# Side-chain replacements in a minibinder against a RES domain-containing protein

A phenylalanine on a target loop marks this binding site, with aromatic side chains from two binder helices gathered around it and a group of target arginines nearby. The target is a RES domain-containing protein from the Bacteroidota/Chlorobiota group, possibly represented here by a single domain, and the binder is a helical design of 94 residues. All structures and outcomes described here come from computation, and none reflects a measured affinity.

Target sequence: MFVYRISLARWAGALSGSGRPGRWNSAGQYVVYTASSRALSCLEYLVHVGGERAFMRYKLTQIEIPDKCSRQIILPASLPENWHRVQNYHLCQPVGDRWADGLESLILMVPSAIISDEFNIIINPAHPQFSQVKISEIKDFTFDQRL

Starting binder sequence: NLEKLVKKFLKEIDKVEKKYGKDEKKYEKEIEKLIKKYMPKFSKALKTEESFNNFYEDAMEEIAYTMPDKGNAKITQKVFYKIAKKEFEEKRKR

In silico complex, binder last:
Amino acid sequence: MFVYRISLARWAGALSGSGRPGRWNSAGQYVVYTASSRALSCLEYLVHVGGERAFMRYKLTQIEIPDKCSRQIILPASLPENWHRVQNYHLCQPVGDRWADGLESLILMVPSAIISDEFNIIINPAHPQFSQVKISEIKDFTFDQRL
Amino acid sequence: NLEKLVKKFLKEIDKVEKKYGKDEKKYEKEIEKLIKKYMPKFSKALKTEESFNNFYEDAMEEIAYTMPDKGNAKITQKVFYKIAKKEFEEKRKR
Repeated sequence: MFVYRISLARWAGALSGSGRPGRWNSAGQYVVYTASSRALSCLEYLVHVGGERAFMRYKLTQIEIPDKCSRQIILPASLPENWHRVQNYHLCQPVGDRWADGLESLILMVPSAIISDEFNIIINPAHPQFSQVKISEIKDFTFDQRL
Repeated sequence: NLEKLVKKFLKEIDKVEKKYGKDEKKYEKEIEKLIKKYMPKFSKALKTEESFNNFYEDAMEEIAYTMPDKGNAKITQKVFYKIAKKEFEEKRKR
């Protein structure tokens, strides 16, 4: 399967987590967030790093994950109704932390808080199968100026 | 030198947010004063346009990901961009 990540151009060659807390991880978990499509990766970046993007230089990275690699899927129906709200990371973080700490699978497929019928894909670099994950393409990326 | 400037700047941002962070208009006014004070110092420490741009990119992401109040983060990014734009123009004149 292919997954996608927009990042600052300087960091595009690294598949490493920042250790910053996210919706699905507490601080100190070094997981990598990706999206199921290029369009979703664009929306996900825009909601986090909003405001002016002049002088920002990005790349769009395509990542290949072999279909044989382990995965878990979190369905929206399994989550509290308000899980998607920005103040409610505490509802999702324990799920991601248990998955990451337990090395339960290479990837965790989670619903997007923006487009709930679509998935973001979280990769655990500590999982034994991470060596099978490959960057297949890195391209310069510019947001449309109307965005 | 740059590291000391960044540490001091971050401490002062935290103070402004704690004191004014619940009043959007006051927060914007005070964070603007703070960024205007520090941006020329950052620009001087980061001698090339490329090094200043790298710093700007990292700062915009850091504000977005680390500030606890997302409204204040957006205000801070808006002000940071506005003031950094002026410093970009001044560096190009050199």

Each trial makes replacements in the best binder so far, called the reference, and is compared with it.

## Trial 1: E50Q+N53L+E62D

In binder helix 3, E50 and E62 form salt bridges with target R57 and R20, respectively, while N53 hydrogen-bonds to target R57 and the F55 backbone. Replacing them together is expected to hurt, and the starting design remains the reference.

Binder Q50 only grazes target R57, L53 rests against target F55 without hydrogen bonding, and D62 keeps its salt bridge. The loss of polar contacts around R57 is a plausible cause, although no replacement is isolated.

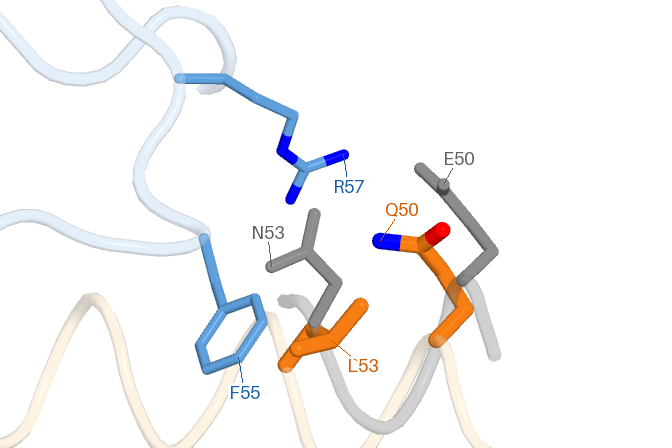
Binder N53L and E50Q beside target F55 and R57, with old side chains in gray, new ones in orange and target residues in blue. Throughout, dashed lines are the polar contacts of just the one model drawn; only those that persist from model to model count as bonds in the text.

## Trial 2: E50P+N53I+E62L

The same binder positions, which engage target R57, F55 and R20, now receive nonpolar residues. The modelled interface deteriorates sharply, and the variant cannot be placed reliably on the target. None of the new side chains can form the original salt bridges or hydrogen bonds, and proline may also disturb the helix.

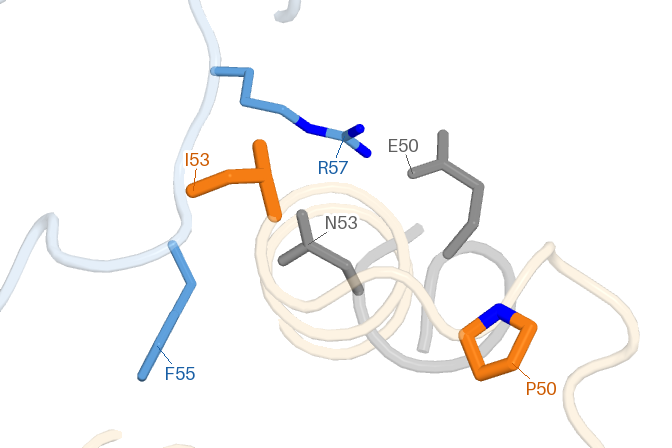
Binder N53I and E50P near target F55 and R57, with the variant superimposed on the reference pose.

## Trial 3: E57D+E62Q+K70T

Binder E57 pairs with target R10 and R57, hydrogen-bonds to the R57 backbone and lies against L8 and M56. Binder E62 pairs with target R20, and K70 in helix 4 brushes target V86. This combination is expected to hurt considerably.

No dependable binding geometry emerges. Shortening the well-connected E57 or neutralizing E62 could be responsible, but their effects cannot be separated.

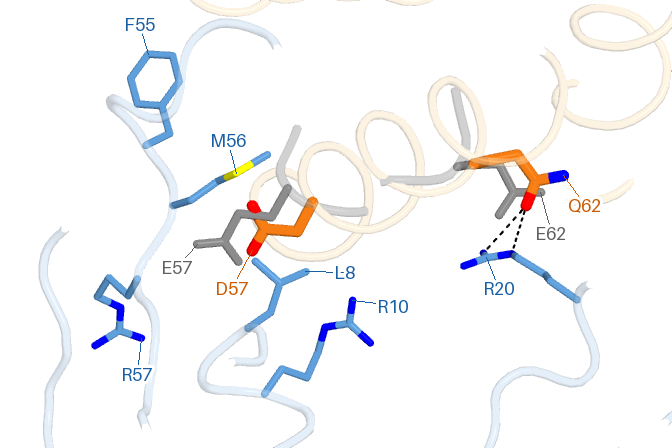
Binder E57D and E62Q with target L8, R10, R20, F55, M56 and R57.

## Trial 4: E62D

Binder E62, the salt-bridge partner of target R20, is shortened by one methylene group with nothing else changed. The modelled interface deteriorates markedly, leaving the binder's position uncertain.

The contacts do not explain this result. The same aspartate reaches R20 in trial 1, so insufficient length alone is an unconvincing reason.

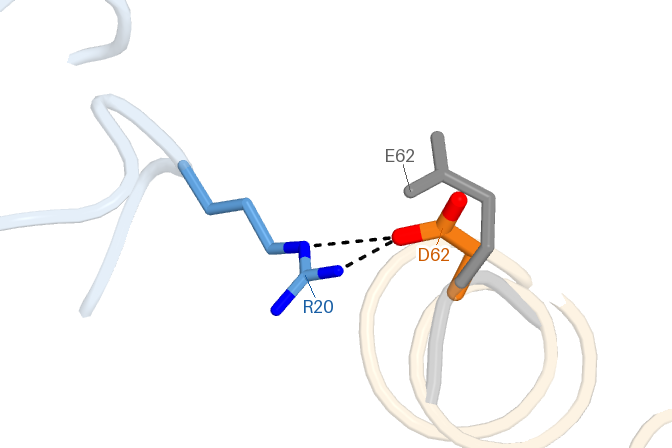
Binder E62D beside target R20.

## Trial 5: K74R

K74, in binder helix 4, has no persistent contact with the target. With arginine in its place the modelled interface improves, and K74R enters the reference.

Binder R74 hydrogen-bonds to the backbone of target V47 and lies against G50, while binder Q77 gains a hydrogen bond to the target V49 backbone. Because the charge is unchanged, the benefit probably comes from arginine's longer reach and its guanidinium group, a good donor to backbone carbonyls.

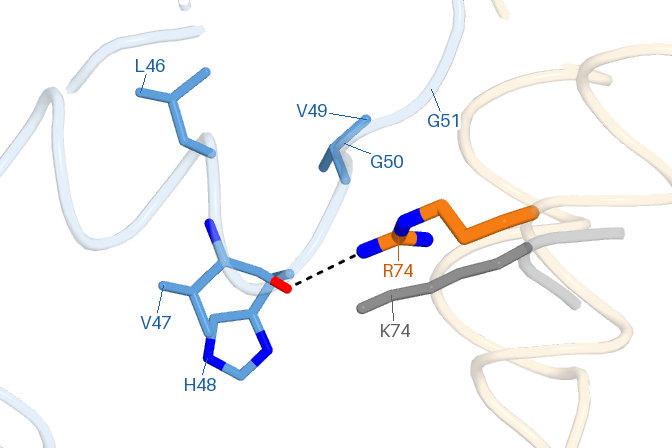
Binder K74R alongside target L46, V47, H48, V49, G50 and G51.

## Trial 6: E61R

This replacement reverses the charge of binder E61, which touches target L8 and hydrogen-bonds to target Y45. It is expected to hurt severely, and no trustworthy arrangement of the complex is obtained. Arginine cannot accept a hydrogen bond as glutamate does, and its positive charge probably suits this arginine-rich surface poorly.

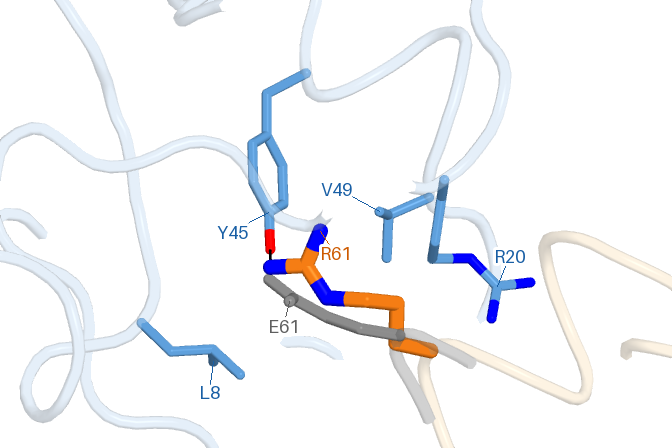
Binder E61R with target L8, R20, Y45 and V49.

## Trial 7: N53E+R74Q+Y81K

Binder N53 and R74 hydrogen-bond to the target backbone at F55 and V47, respectively, and binder Y81 lies across target E52, A54 and F55. When all three are replaced, the modelled interface deteriorates greatly.

The prediction is too uncertain to assign new contacts. Removing both the aromatic ring and the recently added arginine may loosen helix 4 from the target, though N53E could also contribute.

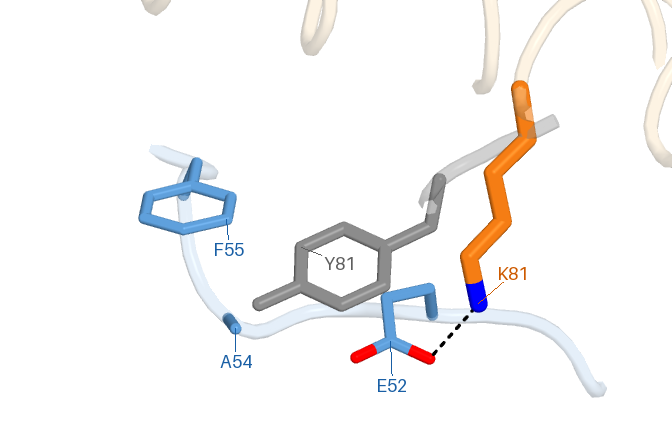
Binder Y81K next to target E52, A54 and F55.

## Trial 8: N53Q+N54D+K70P

Binder N53 contacts target R57 and the F55 backbone, N54 hydrogen-bonds to target R10 and R57, and K70 makes only glancing contact with target V86. The set is expected to help, and all three replacements join K74R in the reference.

Binder Q53 preserves the backbone bond, D54 forms salt bridges with both arginines, and P70 settles against V86. Elsewhere, binder A64 meets target H48, R74 adds a bond to the target L46 backbone, and Q77 exchanges the target V49 backbone for that of H48, while binder M60 loses contact with target E52. Better charge pairing or a closer fit of helix 4 could account for the gain, but no single replacement can be credited.

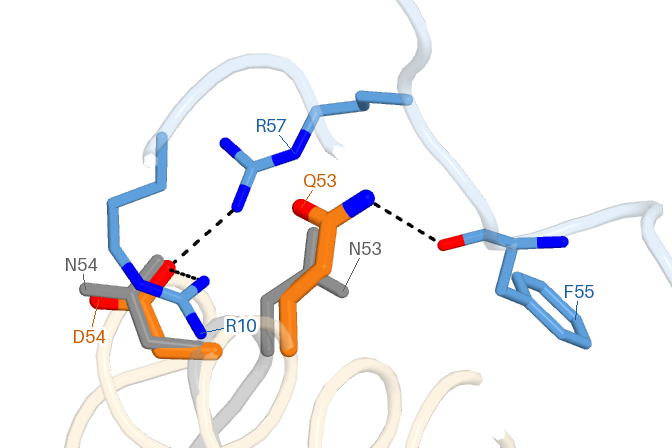
Binder N54D and N53Q with target R10, F55 and R57.

## Trial 9: D58T

Binder D58 forms a salt bridge with target R10 and a hydrogen bond with target W11. The modelled interface deteriorates when threonine takes its place.

T58 still hydrogen-bonds to R10, but the charge pairing and the W11 bond disappear, which suggests that a carboxylate serves these partners better. More distant contacts also rearrange, including the loss of a salt bridge that binder E61 makes with target R20 in the reference.

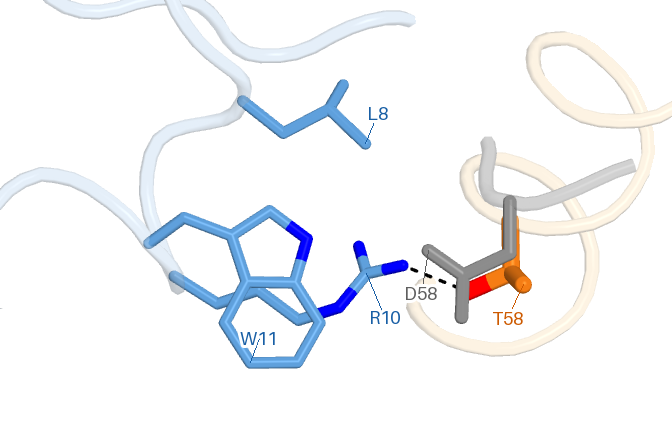
Binder D58T near target L8, R10 and W11.

## Trial 10: E62D+Y65L+I75V

Binder E62 pairs with target R20, Y65 rests against target R20 and H48, and I75 has no lasting target contact. These replacements are expected to hurt.

Binder D62 retains the salt bridge and V75 still lacks a steady partner. L65 touches R20 but no longer H48, which binder A64 also loses. Reduced coverage of the histidine is one possible cause, although E62D has already been unfavorable alone.

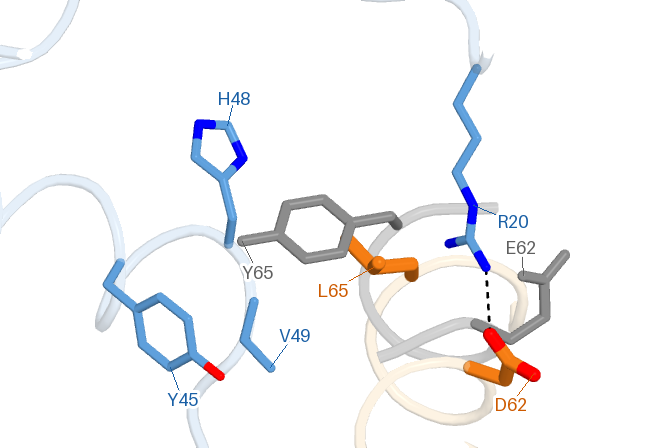
Binder Y65L and E62D with target R20, Y45, H48 and V49.

## Trial 11: Y56Q

The ring of binder Y56 sits against target F55 and M56. With glutamine here, the modelled interface deteriorates.

Binder Q56 keeps contact with F55 but not M56, and binder K85 also loses its contact with F55. A smaller, polar side chain probably covers this hydrophobic patch less effectively.

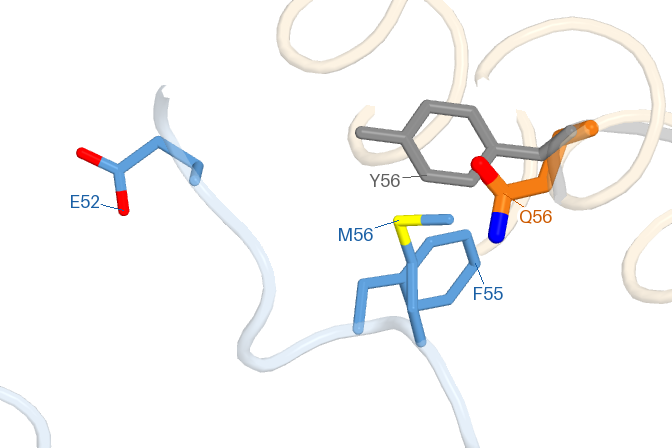
Binder Y56Q beside target E52, F55 and M56.

## Trial 12: R74N+Q77T+Y81K

In binder helix 4, R74 hydrogen-bonds to the target backbone at L46 and V47, Q77 does so at H48 and G50, and Y81 covers target E52, A54 and F55. Changing all three is expected to hurt substantially.

The binder has no reliable placement. Asparagine and threonine may be too short to reach the target backbone, and lysine lacks tyrosine's flat packing surface. As in trial 7, the share due to Y81K is unknown.

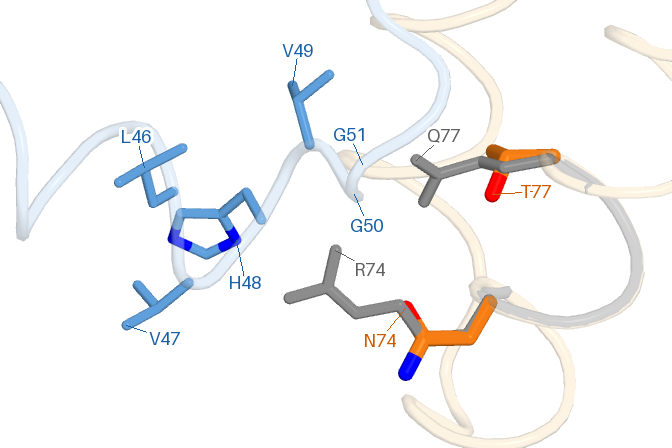
Binder R74N and Q77T along target L46 through G51, with the variant superimposed on the reference pose.

## Trial 13: E50W+E61I+Y65A

Binder E50 pairs with target R57, E61 engages target L8, R20 and Y45, and Y65 lies against target R20 and H48. Here the modelled interface deteriorates steeply.

Binder W50 finds no steady partner, I61 makes only nonpolar contacts with target L8 and M56, and A65 retains R20 but loses H48. The new hydrophobic contact apparently cannot offset the combined loss of salt bridges, the Y45 hydrogen bond and the tyrosine ring.

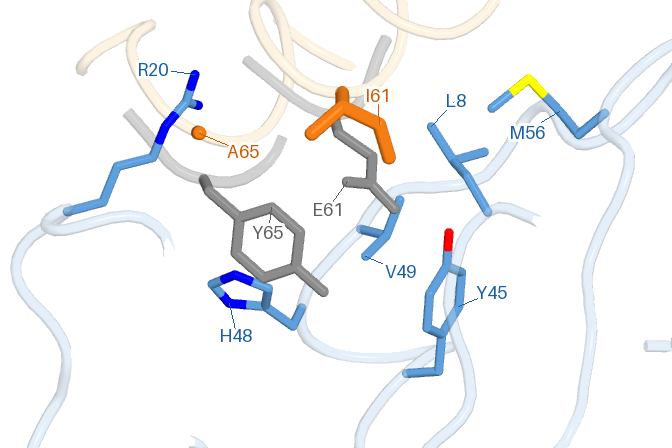
Binder E61I and Y65A among target L8, R20, Y45, H48, V49 and M56.

## Trial 14: E57D+P70M+K85L

Binder E57 bridges target R10 and R57 while touching L8 and M56; binder P70 contacts target V86, and K85 contacts target F55. The combination is expected to hurt.

Binder D57 keeps L8 and the R57 salt bridge but loses R10, M56 and the hydrogen bond to the R57 backbone. Neither M70 nor L85 maintains target contact, and binder R74 loses its backbone bonds. Glutamate's length seems useful for spanning both arginines, although the helix 4 changes may matter too.

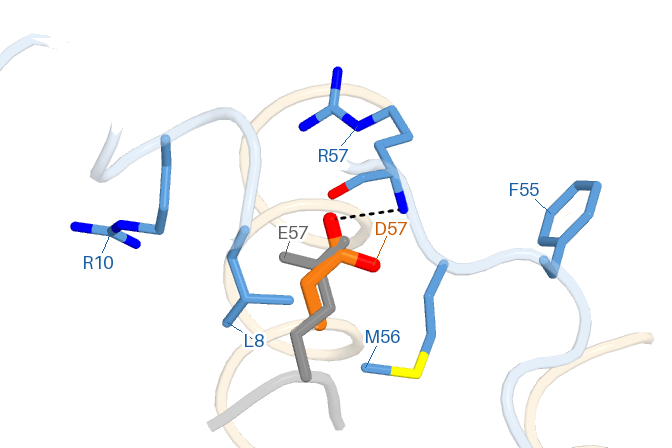
Binder E57D with target L8, R10, F55, M56 and R57.

## Trial 15: T66D

Binder T66 only skims target R20. With aspartate at this position the modelled interface is essentially unchanged, and the reference keeps threonine.

Binder D66 forms a salt bridge with R20 while binder E61 loses its own. The arginine appears to trade partners with no net benefit.

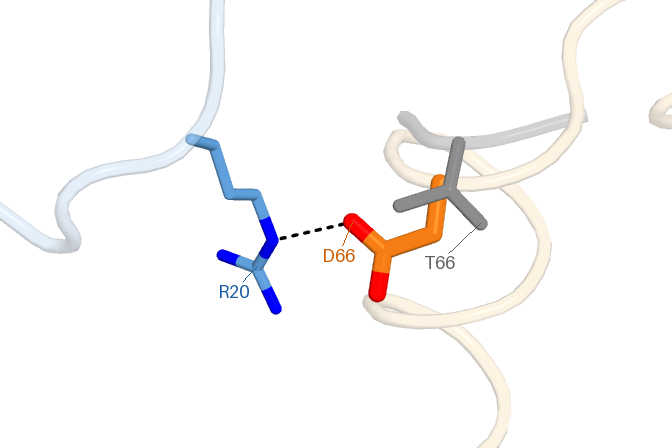
Binder T66D beside target R20.

## Trial 16: L10M+D54N+E62D

L10, in binder helix 1, makes no sustained target contact, whereas binder D54 pairs with target R10 and R57, and E62 with target R20. The modelled interface improves, and this variant becomes the reference.

Binder M10 likewise has no steady partner, the restored N54 hydrogen-bonds to both arginines, and D62 keeps the R20 salt bridge. These contacts do not explain the gain. They do suggest that a charge at binder position 54 is dispensable, and the contrast with trial 4 implies that the effect of E62D depends on the surrounding sequence.

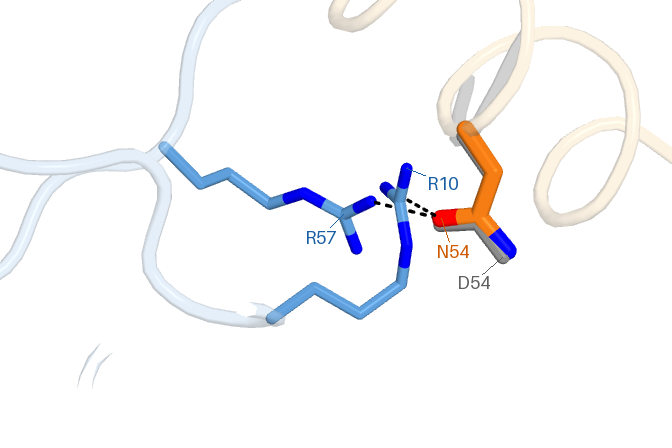
Binder D54N with target R10 and R57.

## Trial 17: M60Y+E61S+K85E

Binder M60 touches target M56, E61 engages target L8, R20 and Y45, and K85 leans on target F55. These replacements are expected to hurt badly, and the complex cannot be modelled with confidence.

Serine lacks glutamate's reach and charge, a possible cause consistent with the other variants at position 61. Crowding by Y60 or the charge reversal at position 85 may also contribute.

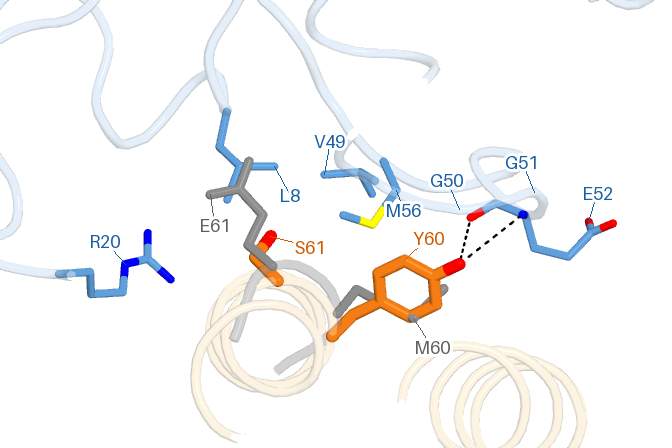
Binder M60Y and E61S with target L8, R20, V49, G50, G51, E52 and M56.

## The final design: L10M+N53Q+E62D+K70P+K74R

The best design overall comes from trial 16. Its interface is predicted with confidence and is far better in the model than that of the starting design.

Final binder sequence: NLEKLVKKFMKEIDKVEKKYGKDEKKYEKEIEKLIKKYMPKFSKALKTEESFQNFYEDAMEDIAYTMPDPGNARITQKVFYKIAKKEFEEKRKR

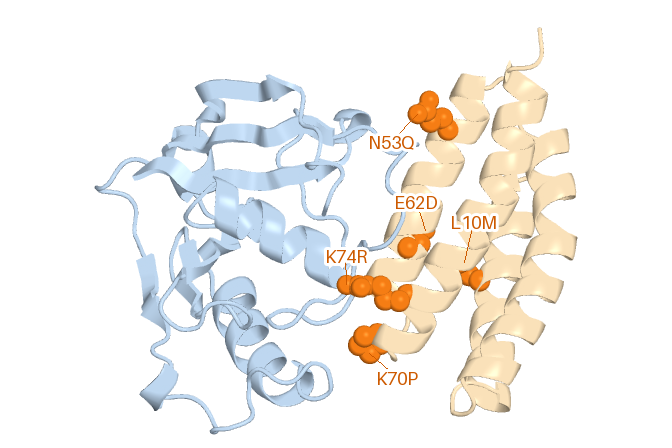
The whole final complex, with the target in pale blue, the binder in pale orange and side chains that differ from the start as orange spheres.

## What the target wants from a binder

The predictions favor an acidic, hydrogen-bonding face on binder helix 3 opposite target R10, R20 and R57. Binder E57 spans R10 and R57, D58 links R10 with target W11, E61 links R20 with target Y45, and E50 pairs with R57. Position 53 suits an amide that bonds to the target F55 backbone, and position 54 accommodates asparagine or aspartate. Position 62 is acidic in every favored design, with the preferred length apparently depending on context.

Aromatic side chains are favored beside this polar face, with binder Y56 on target F55 and M56, Y81 on target F55, and Y65 on target R20 and H48. Only Y56 is tested alone, and binder F88, which also touches F55, is never varied. From helix 4, the predictions favor long hydrogen-bond donors directed at the target backbone from L46 to G50, most clearly binder R74, accompanied by Q77. Binder P70 adds contact with target V86.

The predictions disfavor a positive charge at binder position 61, removal of the carboxylate at 58 or the ring at 56, and combinations that shorten the helix 4 donors or exchange polar contacts for hydrophobic ones. An extra acid beside target R20, which already has acidic partners, brings no expected gain.